User: The target is a YukD-family type VII secretion protein from Bacillota.

Target sequence: MDERVLVEVYVPAAGKYLEILLPVQAQLRSLHIYVAQLLEQTWGLKENSLADCCWYLEQQDILPNFQLTVQEAGIRNGERIVLL

Starting antibody Fv, with heavy (HC) and light (LC) chains each numbered sequentially: VH: QVQLVQSGAEVKKPGASVKVSCKASGYRITNLLLHWVRQAPGQRLEWMGWIVFNDGYTKYSQKFQGRVTITRDTSASTAYMELSSLRSEDTAVYYCAGYHLKSPNAGAFDYWGQGTLVTVSS VL: DIQMTQSPSTLSASVGDRVTITCRASQSINYVLAWYQQKPGKAPKLLIYDYNKLQSGVPSRFSGSGSGTEFTLTISSLQPDDFATYYCQQGGLSGITFGQGTKVEIK

In silico complex, binder last:
């Protein structure tokens, strides 16, 4: 069973966002690699331009530890994640 | 290491605006989360807001929402804090202060500007 | 908003004394707590971050501890350079608040 949450990932540098399904058991470190590449490809950004970003969970006002899973970080459906 | 150098002291009348600059130089300033914090004479520090230097994303203290605007000019490596509708209670030393987003000490200010005294008097 | 109350407001001490300064939060905090030293006319200097971690270049006589709503800064053996005002900070992003300060004076 592969439970997922639907989140909004906003990139201020691009002024754009995308809705993304995140597996609850995946670590944020691994997901960042995937999310950054997806956004770069989708928006035609320079390769690795988002690689050094961190995640800001705007509603929670935290910068989660990338070792956490989605579930451990408390990321739920409707979370707005800002790539800073 | 990062150096933060602020603009000079200002004297303003009530109702005016002030814009304080903070020039950043040094290691990886694009990863800097730059805050503005003020200290009235003999009082505690008071957080006003922050900006991510790289992308311009901002957050403001609810107390100052509507009166403060924080911006940056990437070509000049400079952030600005503008406070409008000044009152005598706004007399304070204004600091820019920051930390790198990925630093182990993120959340605590390891870099400080020298402070800018803003005096508001009629 | 989380209010931070420091005690004592002023502390008279001699070189070599063990000094303890307390910061109490109005509600439990997430251990994002920092301690600063400030001398007249100067910007604050970071001493402790994440409530108990010593900042690089800060002497080991400074230490932090605490939990829940109560946090302390300890100076194990006060030195002449340590006469200053000390502030705690809770939070590190959008909800930052500071204590009112503790002035450490020469006895």
């Amino acid at each position: 069973m592969d439970e997922r949450v639907l989140v909004e990932v906003y990139v201020p540098a691009a002024g754009k966002y995308l809705e993304i399904l995140l597996p609850v058991q995946a670590q944020l470190r691994s997901l960042h690699i995937y999310v950054a590449q997806l956004l770069e490809q989708t928006w035609g950004l320079k390769e690795n331009s988002l690689a050094d970003c961190c995640w800001y969970l705007e509603q929670q006002d935290i910068l989660p530890n990338f070792q956490l899973t989605v579930q451990e970080a408390g990321i739920r459906n409707g979370e707005r994640i800002v790539l800073l | 290491q990062v150096q933060l150098v602020q603009s000079g002291a200002e004297v303003k009348k009530p109702g005016a605006s002030v814009k304080v600059s903070c020039k950043a130089s040094g290691y990886r300033i694009t990863n800097l989360l730059l805050h503005w914090v003020r200290q009235a004479p003999g009082q505690r520090l008071e957080w006003m807001g922050w900006i991510v230097f790289n992308d311009g994303y901002t957050k403001y203290s609810q107390k100052f929402q509507g009166r403060v605007t924080i911006t940056r000019d990437t070509s000049a490596s400079t952030a600005y804090m503008e406070l409008s509708s000044l009152r005598s209670e706004d007399t304070a030393v204004y600091y820019c202060a920051g930390y790198h987003l990925k630093s182990p000490n993120a959340g605590a200010f390891d870099y400080w500007g020298q402070g800018t005294l803003v005096t508001v008097s009629s | 908003d989380i209010q931070m109350t420091q005690s004592p407001s002023t502390l008279s001490a001699s070189v070599g004394d063990r000094v303890t300064i307390t910061c109490r939060a109005s509600q439990s905090i997430n251990y994002v707590l920092a301690w600063y030293q400030q001398k007249p006319g100067k910007a604050p200097k970071l001493l402790i971050y994440d409530y108990n971690k010593l900042q690089s270049g800060v002497p080991s006589r400074f230490s932090g501890s605490g939990s829940g709503t109560e946090f302390t800064l300890t100076i194990s053996s006060l030195q002449p350079d340590d006469f200053a005002t000390y502030y705690c900070q809770q939070g590190g992003l959008s909800g930052i608040t500071f204590g009112q300060g503790t002035k450490v004076e020469i006895k």

Advisor: All structures and outcomes here are model predictions, not experimental measurements.

User: What happens with HC V52P in CDR-H2 and LC S94D in CDR-L3?

Advisor: This variant is predicted to be strongly deleterious, so the starting design remains the parent. In the parent, HC V52 rests against target L84, and LC S94 hydrogen-bonds to target D61 through both backbone and side chain. The variant has no reliable pose. Proline may distort CDR-H2, and aspartate may repel target D61, but the effects cannot be separated.

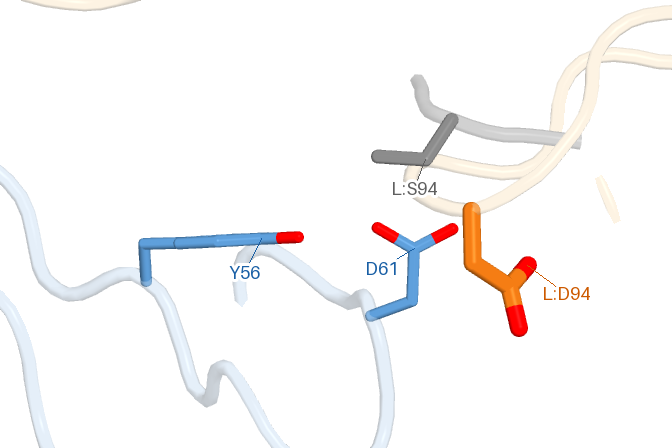
LC S94D is laid onto the parent's pose near target Y56 and D61, with the old side chain gray, the new one orange and target residues blue. Throughout, dashed lines are the polar contacts of just the one model drawn; a bond that most other predictions lack is treated as absent in the text.

User: How about HC N31K in CDR-H1 with HC A106S in CDR-H3?

Advisor: The pair is predicted to be beneficial, and this variant becomes the parent. HC N31 hydrogen-bonds to target D52, whereas the longer lysine reaches the backbone of target L84. A positive charge plausibly suits this acidic neighborhood. HC position 106 makes no consistent target contact before or after, though that does not establish lysine as the sole cause.

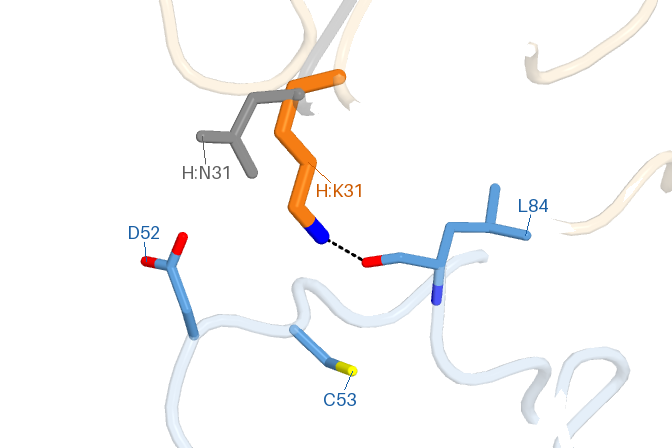
HC N31K is shown with target D52, C53 and L84.

User: And HC D55S in CDR-H2 with LC L93E in CDR-L3?

Advisor: Together they are predicted to be strongly deleterious, and neither is kept. HC D55 lies against target P12 and A13, in a helix, while LC L93 nestles among target Y56, D61, I62 and L63. The variant cannot be placed with confidence. One likely cost is putting glutamate in a largely hydrophobic site beside an aspartate.

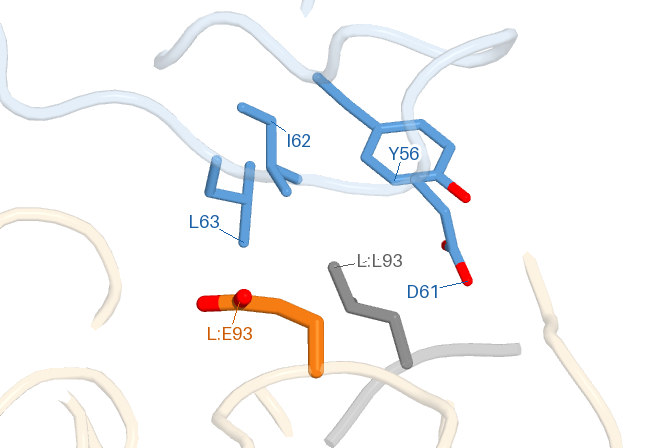
LC L93E is shown with target Y56, D61, I62 and L63.

User: What does HC D55E do alone?

Advisor: It is predicted to be deleterious, so the parent stands. The side chain keeps its charge and grows by one methylene, retaining target P12 but trading target A13 for L84. This suggests that extra length fits poorly here, perhaps because it brings a carboxylate toward a nonpolar side chain.

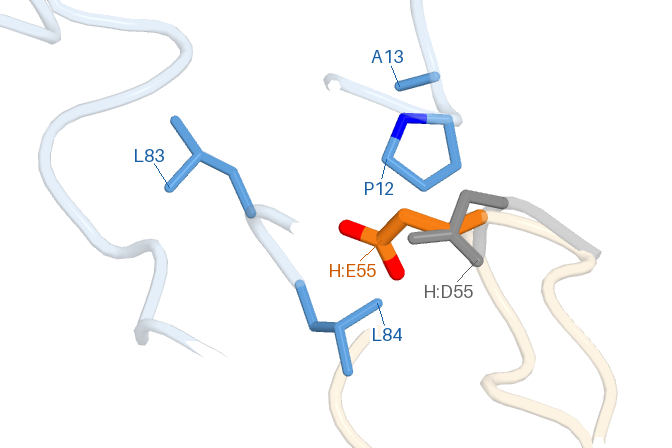
HC D55E appears beside target P12, A13, L83 and L84.

User: What about HC Y57F in CDR-H2 with HC L101M in CDR-H3?

Advisor: This combination is predicted to be beneficial, and both swaps carry forward. HC Y57 covers target Y10, P12, Y56, V82 and L84 and hydrogen-bonds to target E58. Phenylalanine gives up that bond and the target Y10 contact but keeps the rest, so the hydroxyl appears dispensable.

HC M101 keeps the leucine's contacts with target C54 and L84 and adds target L63, plausibly because methionine is longer and more flexible. HC K31 also gains a hydrogen bond to the backbone of target D52. Either swap, or both, could supply the benefit.

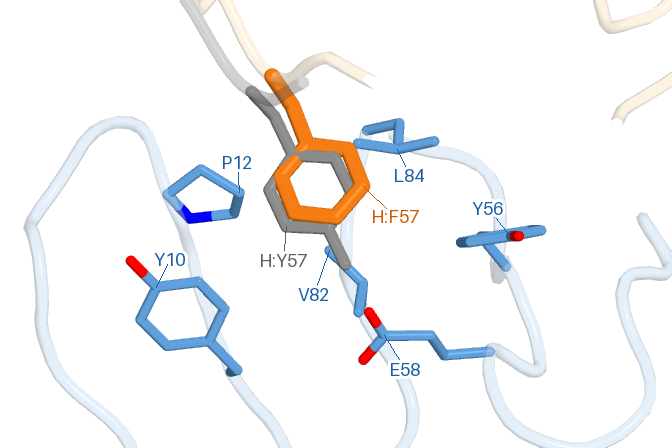
HC Y57F is shown among target Y10, P12, Y56, E58, V82 and L84.

User: How do HC K31R and HC L33Y, both in CDR-H1, fare?

Advisor: They are predicted to be strongly deleterious, leaving the parent in place. HC K31 hydrogen-bonds to the backbone of target D52 and L84, while HC L33 has no persistent target contact. No dependable pose emerges for the variant. Arginine might fail to reproduce those bonds, or tyrosine might crowd the interface.

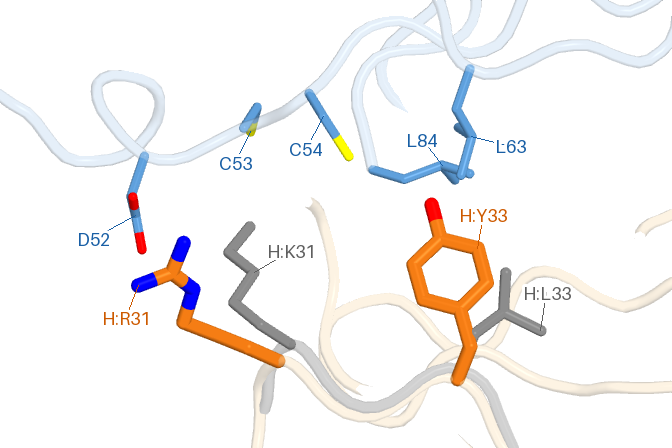
HC K31R and HC L33Y are laid onto the parent's pose near target D52, C53, C54, L63 and L84.

User: What if HC F57L is paired with LC L93K?

Advisor: That combination is predicted to be strongly deleterious and is dropped. Both parent residues touch target Y56 and its nonpolar surroundings. With no trustworthy pose, the explanation is an inference: leucine lacks the ring's broad face, and lysine is costly to bury, even near target D61.

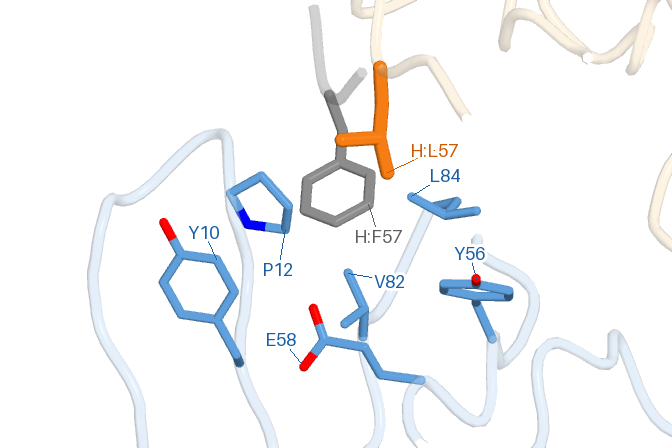
HC F57L is shown with target Y10, P12, Y56, E58, V82 and L84.

User: And LC L93Y by itself?

Advisor: The swap is predicted to be deleterious, so leucine stays. Tyrosine touches the same target residues, Y56, D61, I62 and L63, but HC F57 loses target Y56 and picks up target Y10. The bulkier ring may therefore disturb how the two chains share this surface.

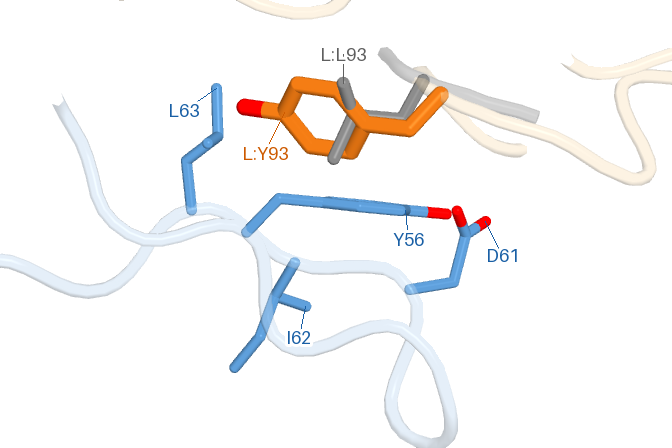
LC L93Y appears with target Y56, D61, I62 and L63.

User: What comes of HC D55Y with LC S94N?

Advisor: This variant is predicted to be strongly deleterious, and the parent is retained. HC Y55 touches target A13 and L84 instead of P12 and A13. LC N94 keeps the backbone hydrogen bond to target D61 but loses the side-chain one. Both added bulk near the target helix and the missing serine hydroxyl could contribute.

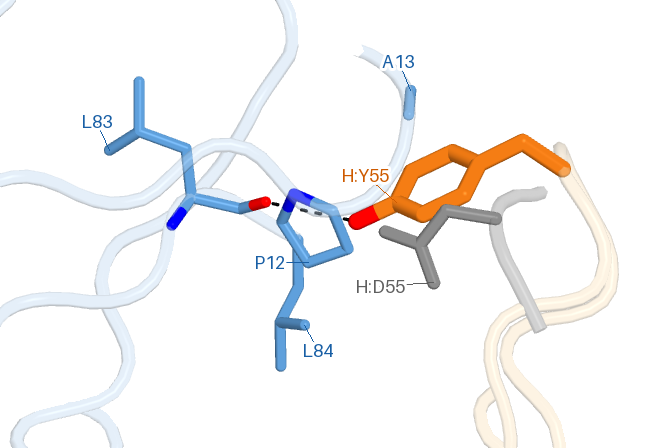
HC D55Y is shown beside target P12, A13, L83 and L84.

User: How does HC F57L do with HC M101I?

Advisor: The pair is predicted to be strongly deleterious, so the parent is unchanged. HC F57 and HC M101 both lean on target L84, and between them cover target P12, C54, Y56, L63 and V82. The variant's pose is too uncertain to read contacts from. Shorter, branched side chains may leave this nonpolar surface poorly covered.

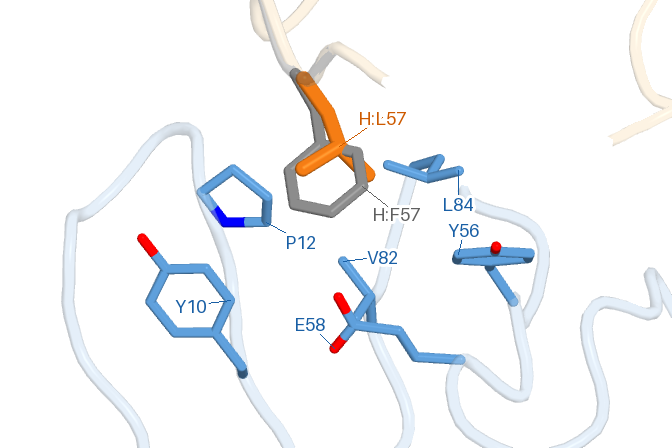
HC F57L is laid onto the parent's pose among target Y10, P12, Y56, E58, V82 and L84.

User: And HC L33F with HC F57I?

Advisor: Together these are predicted to be strongly deleterious, and neither is adopted. In the parent, HC L33 makes no lasting target contact, while HC F57 spans target P12, Y56, V82 and L84. The variant has no reliable placement. A ring at HC position 33 may crowd its neighbors, or isoleucine may cover too little at HC position 57.

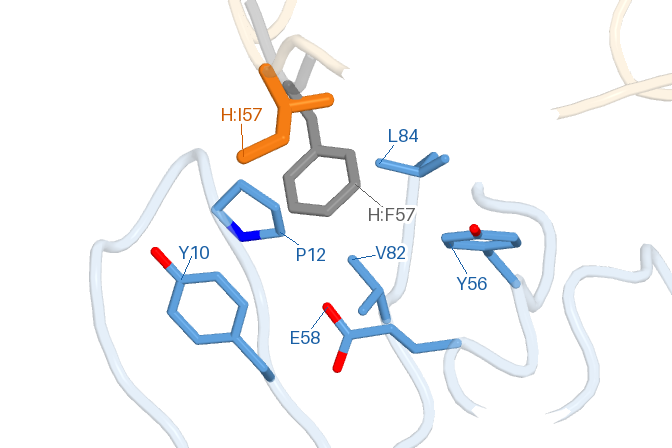
HC F57I appears with target Y10, P12, Y56, E58, V82 and L84.

User: How about HC R28Y in CDR-H1 with HC F57S?

Advisor: The effect is predicted to be strongly deleterious, so neither carries forward. HC R28 forms a salt bridge with target D52, which tyrosine only grazes. Of the ring's whole footprint, HC S57 keeps just a faint touch on target P12. The pose shifts, with HC W50 losing target Y56 and HC D55 losing target P12 and A13. Removing a charge pair and a hydrophobic anchor together probably loosens the wider interface.

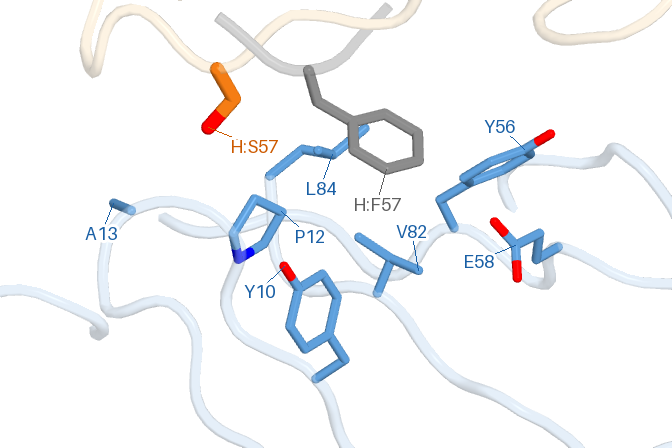
HC F57S is shown with target Y10, P12, A13, Y56, E58, V82 and L84.

User: What does HC F57I do on its own?

Advisor: Even alone, it is predicted to be strongly deleterious, so phenylalanine stays. Isoleucine retains target P12 but loses target Y56, V82 and L84, and HC D55 comes away from target P12 and A13. This isolates the position and suggests that a flat aromatic ring is needed to bridge the target's helix and strands.

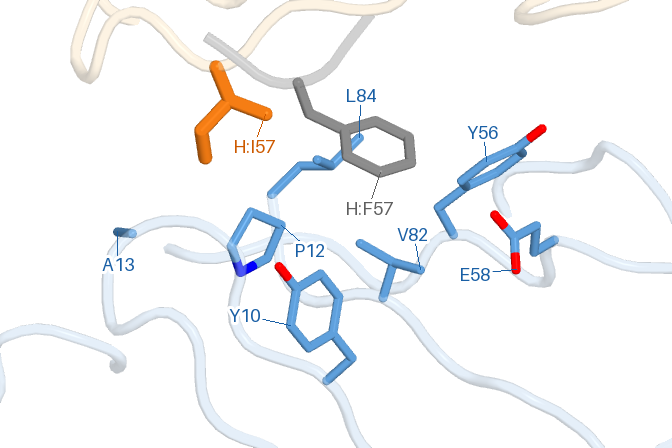
HC F57I is shown among target Y10, P12, A13, Y56, E58, V82 and L84.

User: And HC D55G?

Advisor: That swap is predicted to be beneficial and gives the new parent. Glycine only brushes target P12 and A13, where aspartate rests against them. HC F57 gains target Y10, while HC K102 loses its hydrogen bond to the backbone of target D52. Removing the side chain may spare a charge from partial burial and let CDR-H2 settle more comfortably, consistent with the cost of the longer glutamate.

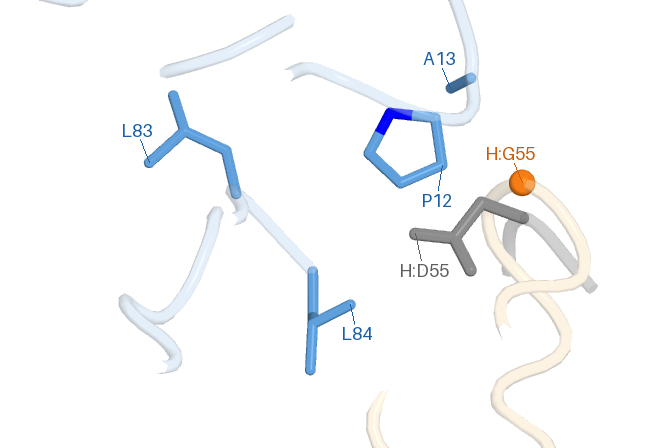
HC D55G appears beside target P12, A13, L83 and L84.

User: What about HC N54Y in CDR-H2 with HC K102R in CDR-H3?

Advisor: This variant is predicted to be neutral, so the parent stands. HC N54 skims target A13, C53 and L84, and tyrosine makes fuller contact with all three. HC R102 keeps the lysine's contact with target C54, adding a salt bridge to target D52 and a hydrogen bond to the backbone of target C53. HC K59 loses target Y56, but the contacts do not clearly explain why the gains bring no benefit.

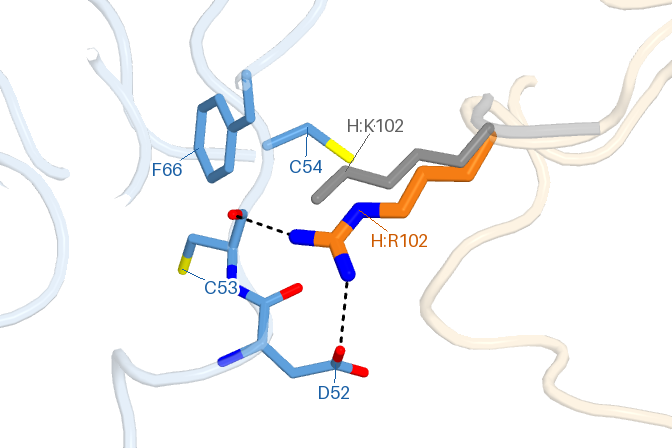
HC K102R is shown with target D52, C53, C54 and F66.

User: How do HC L33W and LC L93M fare?

Advisor: They are predicted to be strongly deleterious and are not kept. HC L33 only grazes target L63, whereas tryptophan presses against target L63 and L84, and HC M101 loses target L63. LC M93 keeps target Y56 and D61 but trades target I62 for L63. Tryptophan may displace HC M101, although the light-chain swap could also contribute.

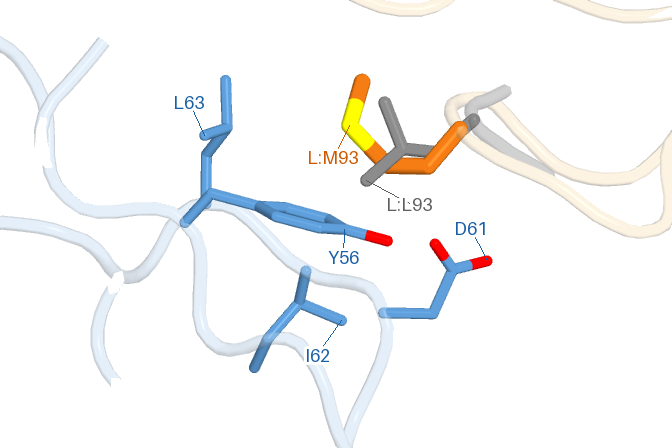
LC L93M appears with target Y56, D61, I62 and L63.

User: Which design is best overall?

Advisor: It carries HC N31K, D55G, Y57F, L101M and A106S, with the light chain unchanged. Together these swaps are predicted to be strongly beneficial relative to the start, and the interface is modelled with confidence.

Final sequence: VH: QVQLVQSGAEVKKPGASVKVSCKASGYRITKLLLHWVRQAPGQRLEWMGWIVFNGGFTKYSQKFQGRVTITRDTSASTAYMELSSLRSEDTAVYYCAGYHMKSPNSGAFDYWGQGTLVTVSS VL: DIQMTQSPSTLSASVGDRVTITCRASQSINYVLAWYQQKPGKAPKLLIYDYNKLQSGVPSRFSGSGSGTEFTLTISSLQPDDFATYYCQQGGLSGITFGQGTKVEIK

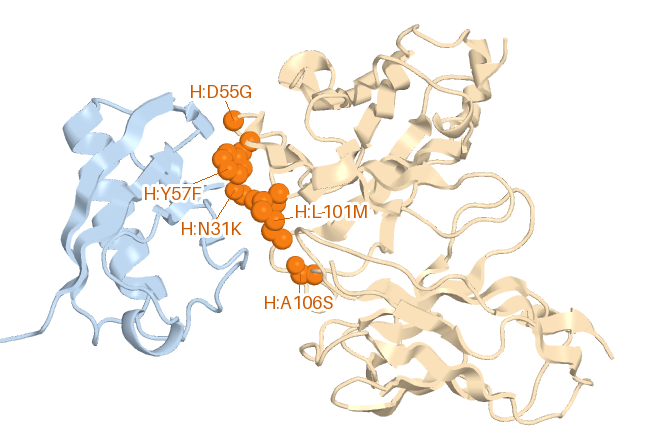
The whole final complex is shown with the target pale blue, the binder pale orange and the side chains that differ from the start as orange spheres.

User: What does this target want from a binder?

Advisor: The predictions favor a hydrophobic center built on an aromatic ring at HC position 57, where phenylalanine covers target Y10, P12, Y56, V82 and L84. Around it, HC W50 meets target Y56, HC V52 meets target L84, and the flexible HC M101 reaches target C54, L63 and L84. Leucine suits LC position 93, beside target Y56, D61 and I62, and glycine suits HC position 55, beside the target helix.

At the acidic rim, they favor positive charges and hydrogen-bond donors: HC R28 and K31 at target D52, HC K59 at target E58, and LC S94 at target D61.

Single swaps argue against isoleucine at HC position 57, glutamate at HC position 55 and tyrosine at LC position 93. Paired swaps suggest, less directly, avoiding other nonaromatic residues at HC position 57, aromatics at HC position 33, proline at HC position 52, charges at LC position 93 and replacements for LC S94. Extra contacts alone do not ensure better predicted binding.